Side-chain changes in a minibinder against a plant enoyl-CoA delta isomerase

Target, enoyl-CoA delta isomerase from Mesangiospermae (possibly a single domain): MVNEFKLVVADFISLPLPTIACITGHAAAAGFMLAISHDYLIMRKGRGVLYMSEIDIGMTFPDYFMDLMREKLHSPKNIRNICLHAMKIKAEDGIKMGIIDEAYDSSEECMEAALKIGEKLGLRKWNGEVYGEIRKNSLKGLLPVLGLVNREVVVARL

Starting binder, 63 residues: MRIYIIIRSKNKPIILEINLDNYTDKLDDFYKKFSKEKEEKIVKLLKRLRKLLKKIYKKYKKQ

Here is the predicted structure of the unmutated complex.
């Protein structure tokens, strides 16, 4: 199960287009990892937390969980609070920590915001292979544990 | 846990809903010991998701 989920993470970060997650309840362990495998995170207020429980149940993290968190959580302080202190992160906490992009009071508002972001991004004309390779390069420390490499890509344009 | 995944293409959004609230085998319970049958169901779900993600990759890598 852990190895099959690793391949899901690899597939998400390789996608040649923007990805947006709407989190409308609790997201812990692999659920938290699935959420942060996306480019944009939108979370419902007042309904759930982000949480890594491994320290509380006497377990260490899979290597790819830690590498993903290292690349996406932005600071050693975020890693400390999430991984060592098992902080339960409400949507407002996630915004302050730089993990959540936007938060709304209902699932419907979260989805509406995600569709607006996606629509705005879809107006830009980018090459999909370039998009996916830039994302992988921005997460370069994660790629070896996922069995991925990034490539330099140059596409001729006017 | 409910994660609504929106994979935006240049033409239309591709919306995936991953709703695990109907299963006791939520991804947030990833480390729980499950019956072999429950674990196999989760693995099948993940494999189906991967097949979909690979189709999206192939379709959109050159757009």
């Amino acid at each position: 199960m852990v190895n099959e989920f690793k391949l899901v993470v690899a597939d998400f970060i390789s996608l040649p287009l923007p990805t947006i997650a709407c989190i409308t309840g609790h997201a812990a362990a692999a659920g938290f990892m699935l959420a942060i495998s996306h480019d944009y995170l939108i979370m419902r207020k007042g309904r759930g937390v982000l949480y890594m429980s491994e320290i509380d149940i006497g377990m260490t993290f899979p290597d790819y969980f830690m590498d993903l968190m290292r690349e996406k959580l932005h600071s050693p302080k975020n890693i400390r609070n999430i991984c060592l202190h098992a902080m339960k992160i409400k949507a407002e906490d996630g915004i302050k920590m730089g993990i959540i992009d936007e938060a709304y009071d209902s699932s419907e508002e979260c989805m509406e915001a995600a569709l607006k972001i996606g629509e705005k991004l879809g107006l830009r004309k980018w090459n999909g292979e370039v998009y996916g390779e830039i994302r992988k390069n921005s997460l370069k420390g994660l790629l070896p544990v996922l069995g991925l490499v990034n490539r330099e890509v140059v596409v001729a344009r006017l | 846990m409910r994660i609504y995944i929106i994979i935006r293409s240049k033409n239309k959004p591709i919306i995936l809903e991953i709703n695990l609230d109907n299963y006791t085998d939520k991804l947030d319970d990833f480390y729980k010991k499950f019956s072999k049958e429950k674990e196999e169901k989760i693995v099948k779900l993940l494999k189906r998701l991967r097949k979909l993600l690979k189709k999206i990759y192939k379709k959109y890598k050159k757009q």

The site centres on target strand T19–C22, which pairs with the binder's first strand, with the target helix bearing M111 and L115 alongside. The binder's second helix follows target residues M1 to L17, while binder F30 and Y31 lie among target F5, A30, E54, M59 and F65. All structures and binding effects described here are inferred by computation, not observed. Each variant is made from, and compared with, the best design so far, called the template.

1. The changes are I6V/D28N/F34L. On the binder's first strand, I6 touches target M111, A114 and L115; D28 has no stable partner, and loop residue F34 meets target M1. Introduced into the template, they produce no net change in predicted binding. V6 keeps the backbone hydrogen bond to target I20 and now packs there, while L34 only grazes target M1. The preserved strand pairing may explain the tolerance. The template stands.

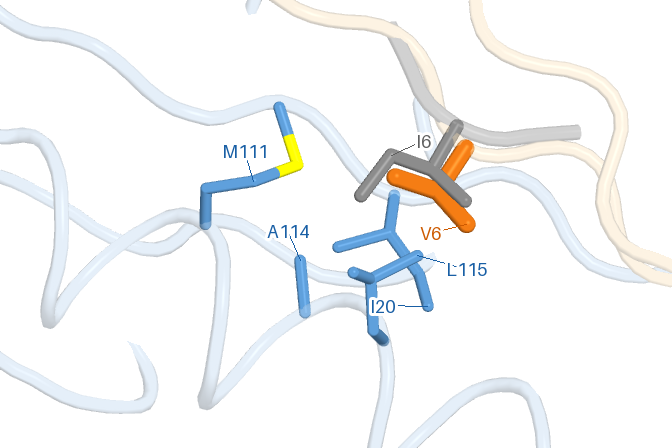
I6V beside target I20, M111, A114 and L115, with the old side chain gray, the new one orange and target residues blue. These views use one predicted model apiece and draw its polar contacts as dashes; the description keeps to bonds found in a majority of the models.

2. In the second helix, R50 forms a salt bridge with target D11 and L53 touches target D11, F12 and L15; terminal Q63 bonds to the backbone of target G128. With R50Y/L53I/Q63T, predicted binding stays about where it was, and the template is kept. The salt bridge and terminal bond disappear, while I53 keeps the leucine's partners. The pose shifts, moving binder R2's backbone pairing from target T24 to C22, so new contacts may offset those lost.

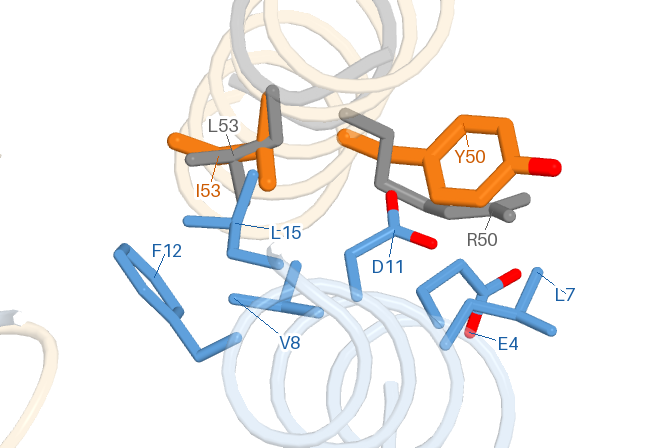
R50Y and L53I with target L7, V8, D11, F12 and L15.

3. At the end of the first helix, F30 touches target M1, V2, F5, A30 and F65, while Y31 hydrogen-bonds to target E54 and touches I57 and M59. Where F30M/Y31M is made, predicted affinity climbs, and the variant becomes the template. M30 keeps all its partners but F65, and M31 lies against target V2, M59, P62 and F65. The strand slides, pairing binder R2 with target C22 and binder I6 with target P18. Flexible methionines may suit this nonpolar patch, but their effects cannot be separated from each other or from the shift.

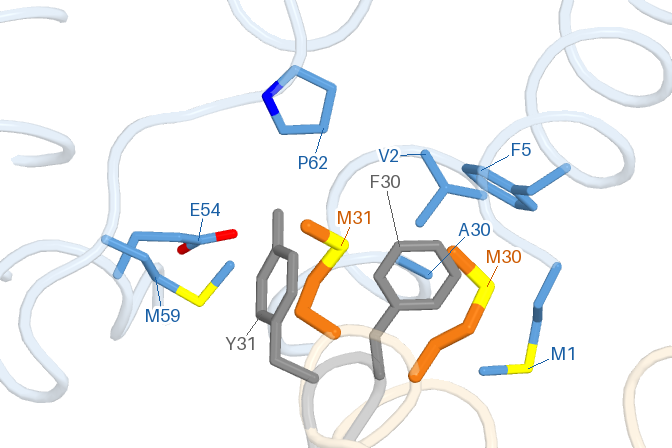
F30M and Y31M with target M1, V2, F5, A30, E54, M59 and P62.

4. I6G/I7M alters the first strand, where I6 now rests on target P18, I20 and G118, and I7 grazes target L17. The predicted outcome is a large loss of affinity, so the template stays. G6 holds neither the packing nor the backbone bond, and M7 merely brushes target G122. Glycine lacks a side chain and favors strands poorly, a plausible cause, although M7 may contribute.

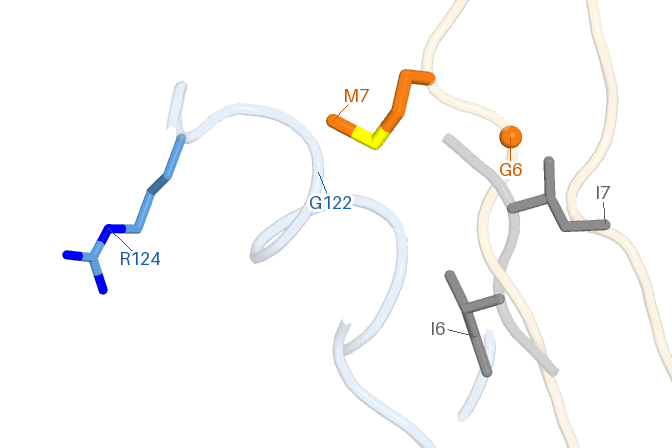
I6G and I7M near target G122 and R124, with the old binder laid onto the new pose.

5. I7V/S9V/D28N changes I7, marginally touching target L17; S9, without a stable partner; and first-helix D28, now against target A27 and bonded to the A28 backbone. Given these changes, predicted binding rises, and all are carried forward. V7 settles onto target L17, N28 adds a hydrogen bond to the target H26 backbone, and V9 makes no lasting contact. The amide's ability to donate hydrogen bonds and valine's preference for strands could both help.

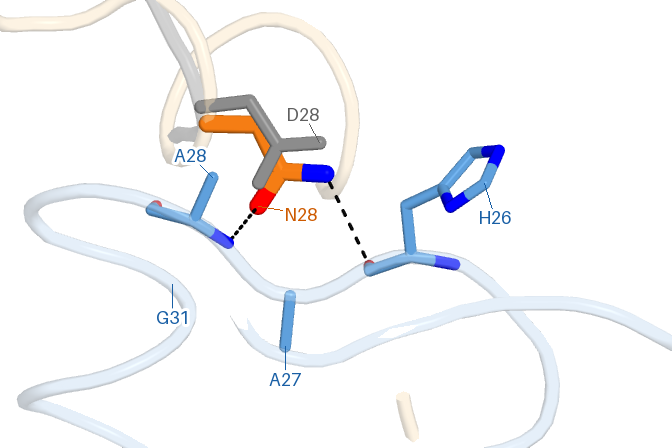
D28N with target H26, A27, A28 and G31.

6. R2K/M30F/M31F replaces strand residue R2, which touches target M111, and the methionines on the patch around target V2, F5 and M59. The variant shows essentially unchanged predicted binding and is not adopted. K2 keeps the backbone bond to target C22 but leaves M111. F30 has the same partners as M30, and F31 trades target V2 for A29 and E54. The patch apparently accepts aromatic as well as flexible nonpolar side chains.

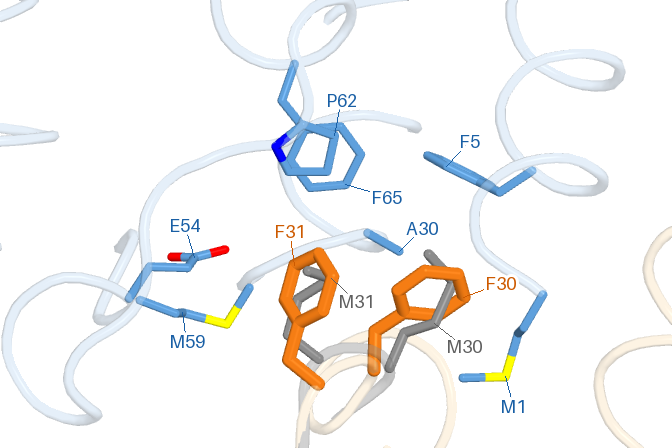
M30F and M31F with target F5, A30, E54, M59, P62 and F65.

7. Binder R2 pairs with target C22 and touches M111, while second-helix E39 meets target M1. Introduced into the template, R2Y/E39Q produces a large loss in predicted binding and is discarded. The pose shifts: Y2 only skims target C22, I23 and T24, Q39 loses its contact, and binder I3 leaves target F12. Disturbed strand pairing may underlie the loss, but the contacts do not show why these changes would disturb it.

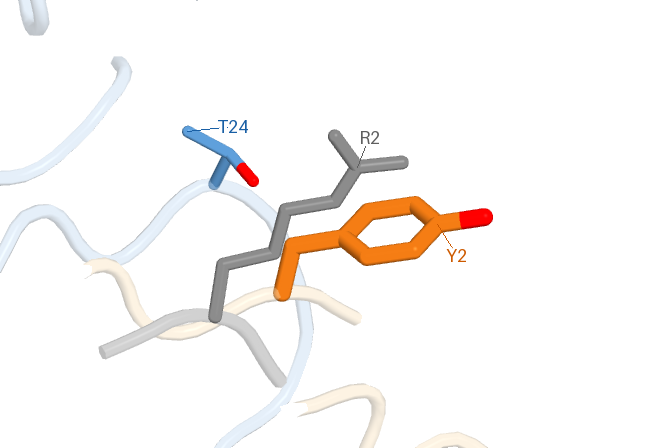
R2Y near target T24, with the old binder superposed on the new pose.

8. Strand residue I3 sits among target F12, L34 and H38, loop residue N11 grazes target K125, and helical L46 touches target E4, F5 and V8. When it comes to I3F/N11Q/L46F, predicted binding gets much worse, and the template is retained. In a shifted pose, F3 lies on target G31, L34 and A35, and binder R2 loses its bond to target C22. F46 keeps the same partners, and Q11 has none. The ring at position 3 may be too bulky for the isoleucine's place, though it is not tested alone.

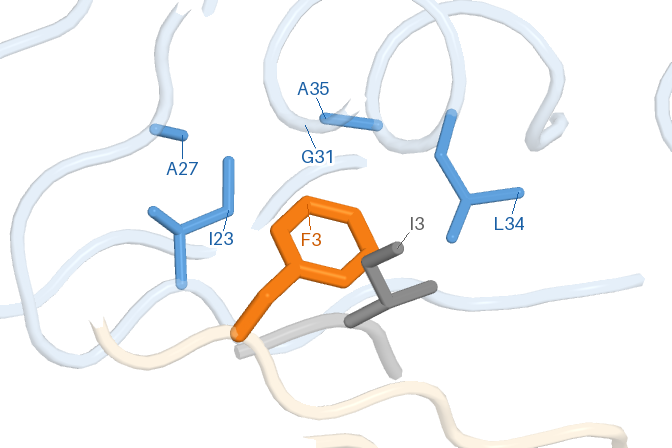
I3F with target I23, A27, G31, L34 and A35, the old binder overlaid on the new pose.

9. In the second helix, E39 and V43 touch target M1, and K58 has no regular partner. Where E39Q/V43L/K58E is made, predicted affinity is preserved, and the template remains. Q39 and L43 both still meet target M1, L43 also reaches target E4, and binder R50 gains a salt bridge to that glutamate. These additions seem to count for little, perhaps because water competes for the charged groups.

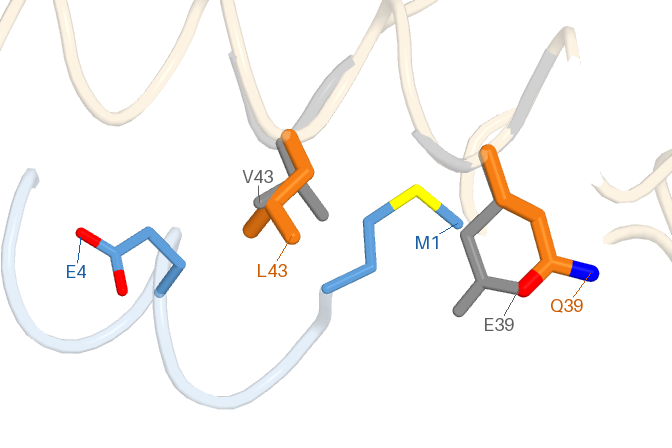
E39Q and V43L with target M1 and E4.

10. I6V/L20I changes I6, on target P18, I20 and G118, and loop residue L20, which brushes target L34. The predicted outcome is no appreciable change in affinity, and neither is kept. V6 loses target I20 but holds the backbone bond to P18, and the new isoleucine remains peripheral. Unlike glycine, valine is beta-branched, which probably sustains the strand.

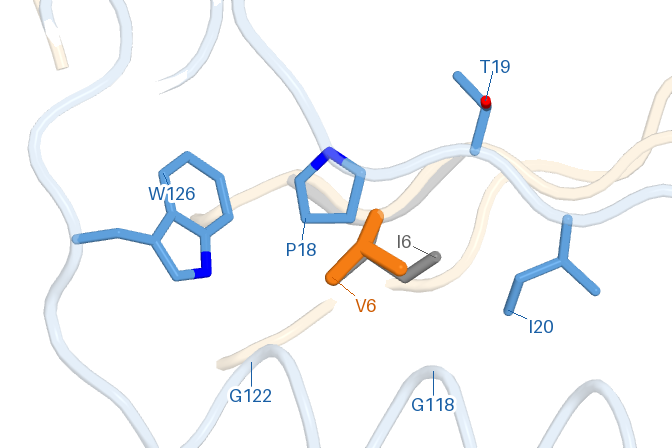
I6V with target P18, T19, I20 and G118.

11. I3G/V43R/L53V affects strand residue I3, among target F12, L34 and H38, and two helical positions: V43 on target M1, and L53 on target D11 and F12. Given these changes, predicted binding drops sharply, and the variant is set aside. G3 barely reaches target C22, whereas R43 gains a salt bridge to target E4 and V53 adds target L15 to its partners. The vacated space at position 3 is the likeliest cause, although the other changes may share in it.

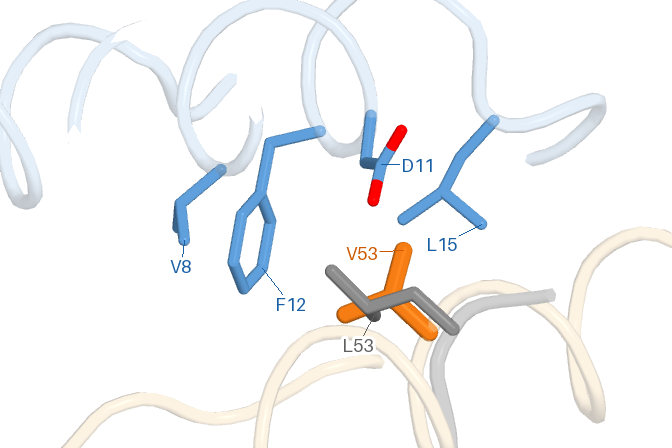
L53V with target V8, D11, F12 and L15.

12. I6V/D21E shortens I6, on target P18, I20 and G118, and lengthens loop residue D21, which skims target T24. The variant shows about the same predicted binding, leaving the template in place. V6 again gives up only target I20, and E21 stays at the fringe of target T24. The extra methylene of glutamate appears to find nothing useful.

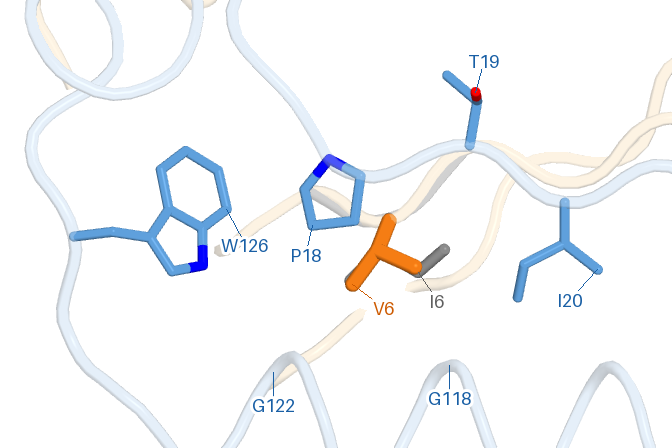
I6V beside target P18, I20, G118 and G122.

13. On the first strand, R2 pairs with target C22 and touches M111, and I6 pairs with target P18. Introduced into the template, R2Y/I6V produces no net change in predicted binding and is not carried forward. Both backbone bonds survive, and Y2 rests on target M111. Tyrosine is thus tolerated here, suggesting that it does not by itself explain variant 7.

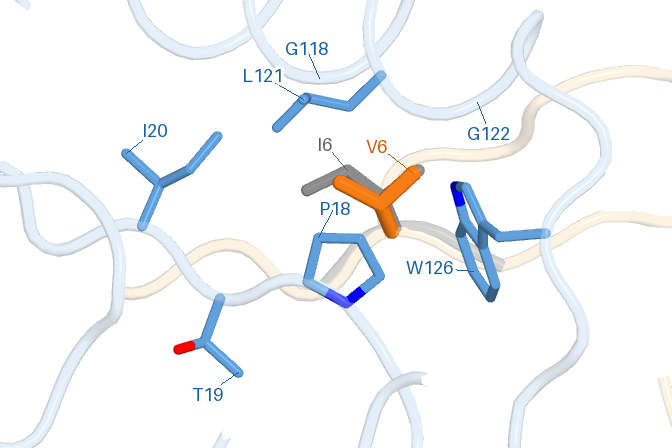
I6V with target P18, I20, G118, L121 and W126.

14. Y4M/R8L/I15L spans both binder strands. Y4 touches target C22, A114 and L115; R8 bonds to the target G122 backbone and touches W126; I15 lies on target L115, G118 and E119. With these changes, predicted binding gets worse, and the template stands. M4 keeps its strand pairing but trades target L115 for M111. L8 touches target K125 and W126 without the hydrogen bond, and binder L15 contacts target A114 and L115. The missing bond or the altered packing along the target helix could be responsible.

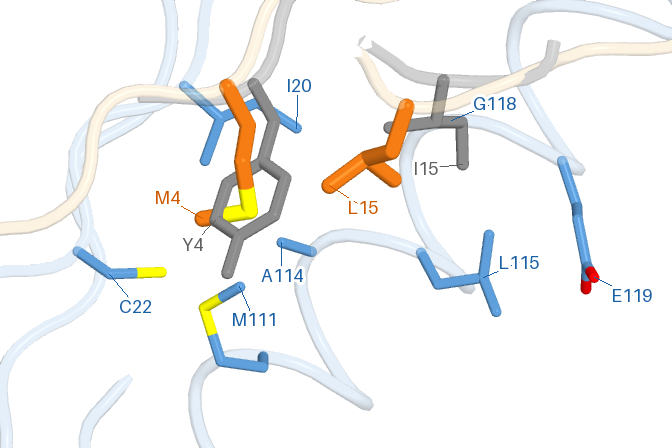
Y4M and I15L with target C22, M111, A114, L115, G118 and E119.

15. Loop residue F34 and helical E39 both touch target M1, while L45, also in the second helix, has no stable partner. Where F34L/E39Q/L45F is made, predicted affinity climbs, and this becomes the template. L34 and Q39 still meet target M1, and F45 makes no lasting target contact, so the contacts do not explain the gain. F34L and E39Q each appear in earlier neutral variants; an effect of F45 on the binder's own fold is possible but not isolated.

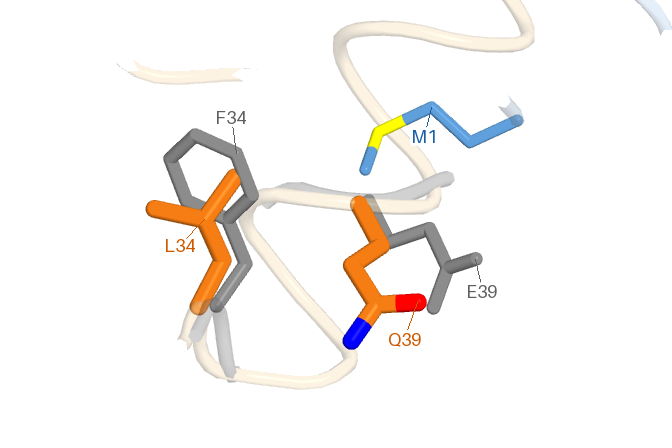
F34L and E39Q with target M1.

16. R2Y/I42L changes R2, against target C22 and M111, and second-helix I42, against target M1. The predicted outcome is essentially no change in affinity, and the template is kept. Both new residues preserve those contacts. Y2 and Q39 now coexist without the loss seen in variant 7, so that result may depend on the surrounding sequence or the modelled pose.

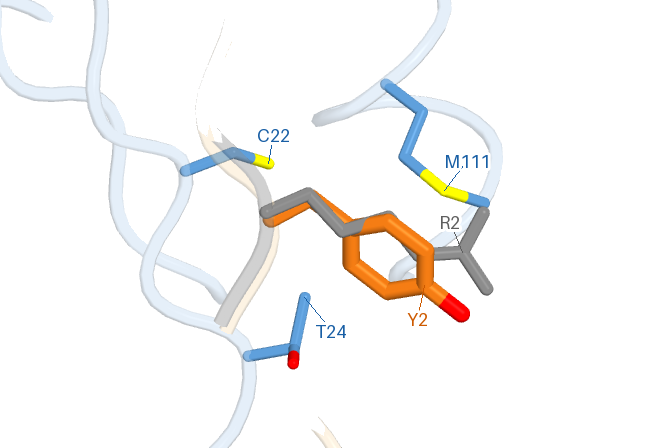
R2Y with target C22, T24 and M111.

17. R2Y/L16I/S35T changes R2, at target C22 and M111, along with second-strand L16 and loop residue S35, neither in regular contact with the target. Given these changes, predicted binding stays level, and none is adopted. Y2 keeps the backbone bond and touches target T24 as well as M111; I16 and T35 remain uninvolved. Backbone pairing seems to matter more at position 2 than added side-chain contact.

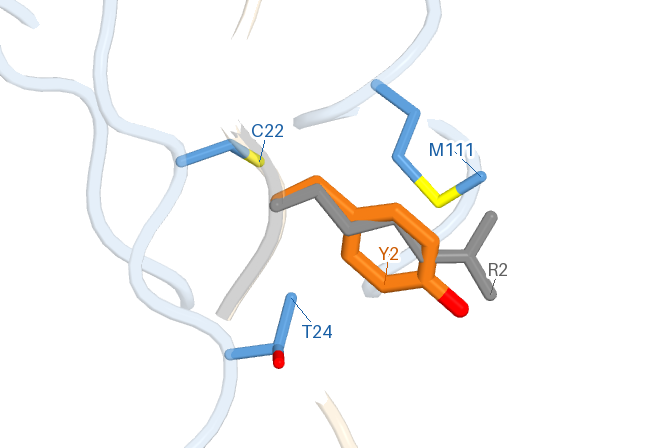
R2Y beside target C22, T24 and M111.

The best design is variant 15, which carries I7V/S9V/D28N/F30M/Y31M/F34L/E39Q/L45F. It is predicted to bind far better than the starting binder, and its interface is modelled with confidence.

Final sequence: MRIYIIVRVKNKPIILEINLDNYTDKLNDMMKKLSKEKQEKIVKFLKRLRKLLKKIYKKYKKQ

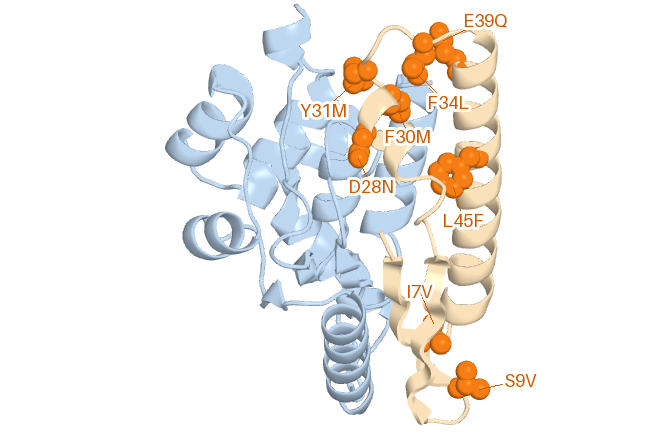
The final complex, with the target pale blue, the binder pale orange and side chains that differ from the start as orange spheres.

The predictions favor a binder that extends the target's sheet, with binder positions 2, 4 and 6 bonded through the backbone to target C22, I20 and P18. Position 2 can take arginine, lysine or tyrosine provided that pairing holds. Isoleucine is favored at 3, against target F12, L34 and H38, and either isoleucine or valine serves at 6. Binder Y4, R8 and I15, which face target residues from A114 to W126, are best retained as a group.

Beyond the strands, the predictions favor methionine or phenylalanine at 30 and 31 for the patch around target F5, M59 and F65. Asparagine at 28 bonds to the target's loop backbone, and its gain is shared with valines at 7 and 9. Binder L34, Q39 and F45 are likewise supported only as a set. The second helix lays nonpolar I42, V43, L46 and L53 along target M1 to F12, with binder R50 bridging to target D11; added salt bridges to target E4 bring no evident benefit. The changes to avoid are those that accompany the largest predicted losses, though none is tested alone: glycine at 3 or 6, a bulky ring at 3, and combinations that break the strand pairing.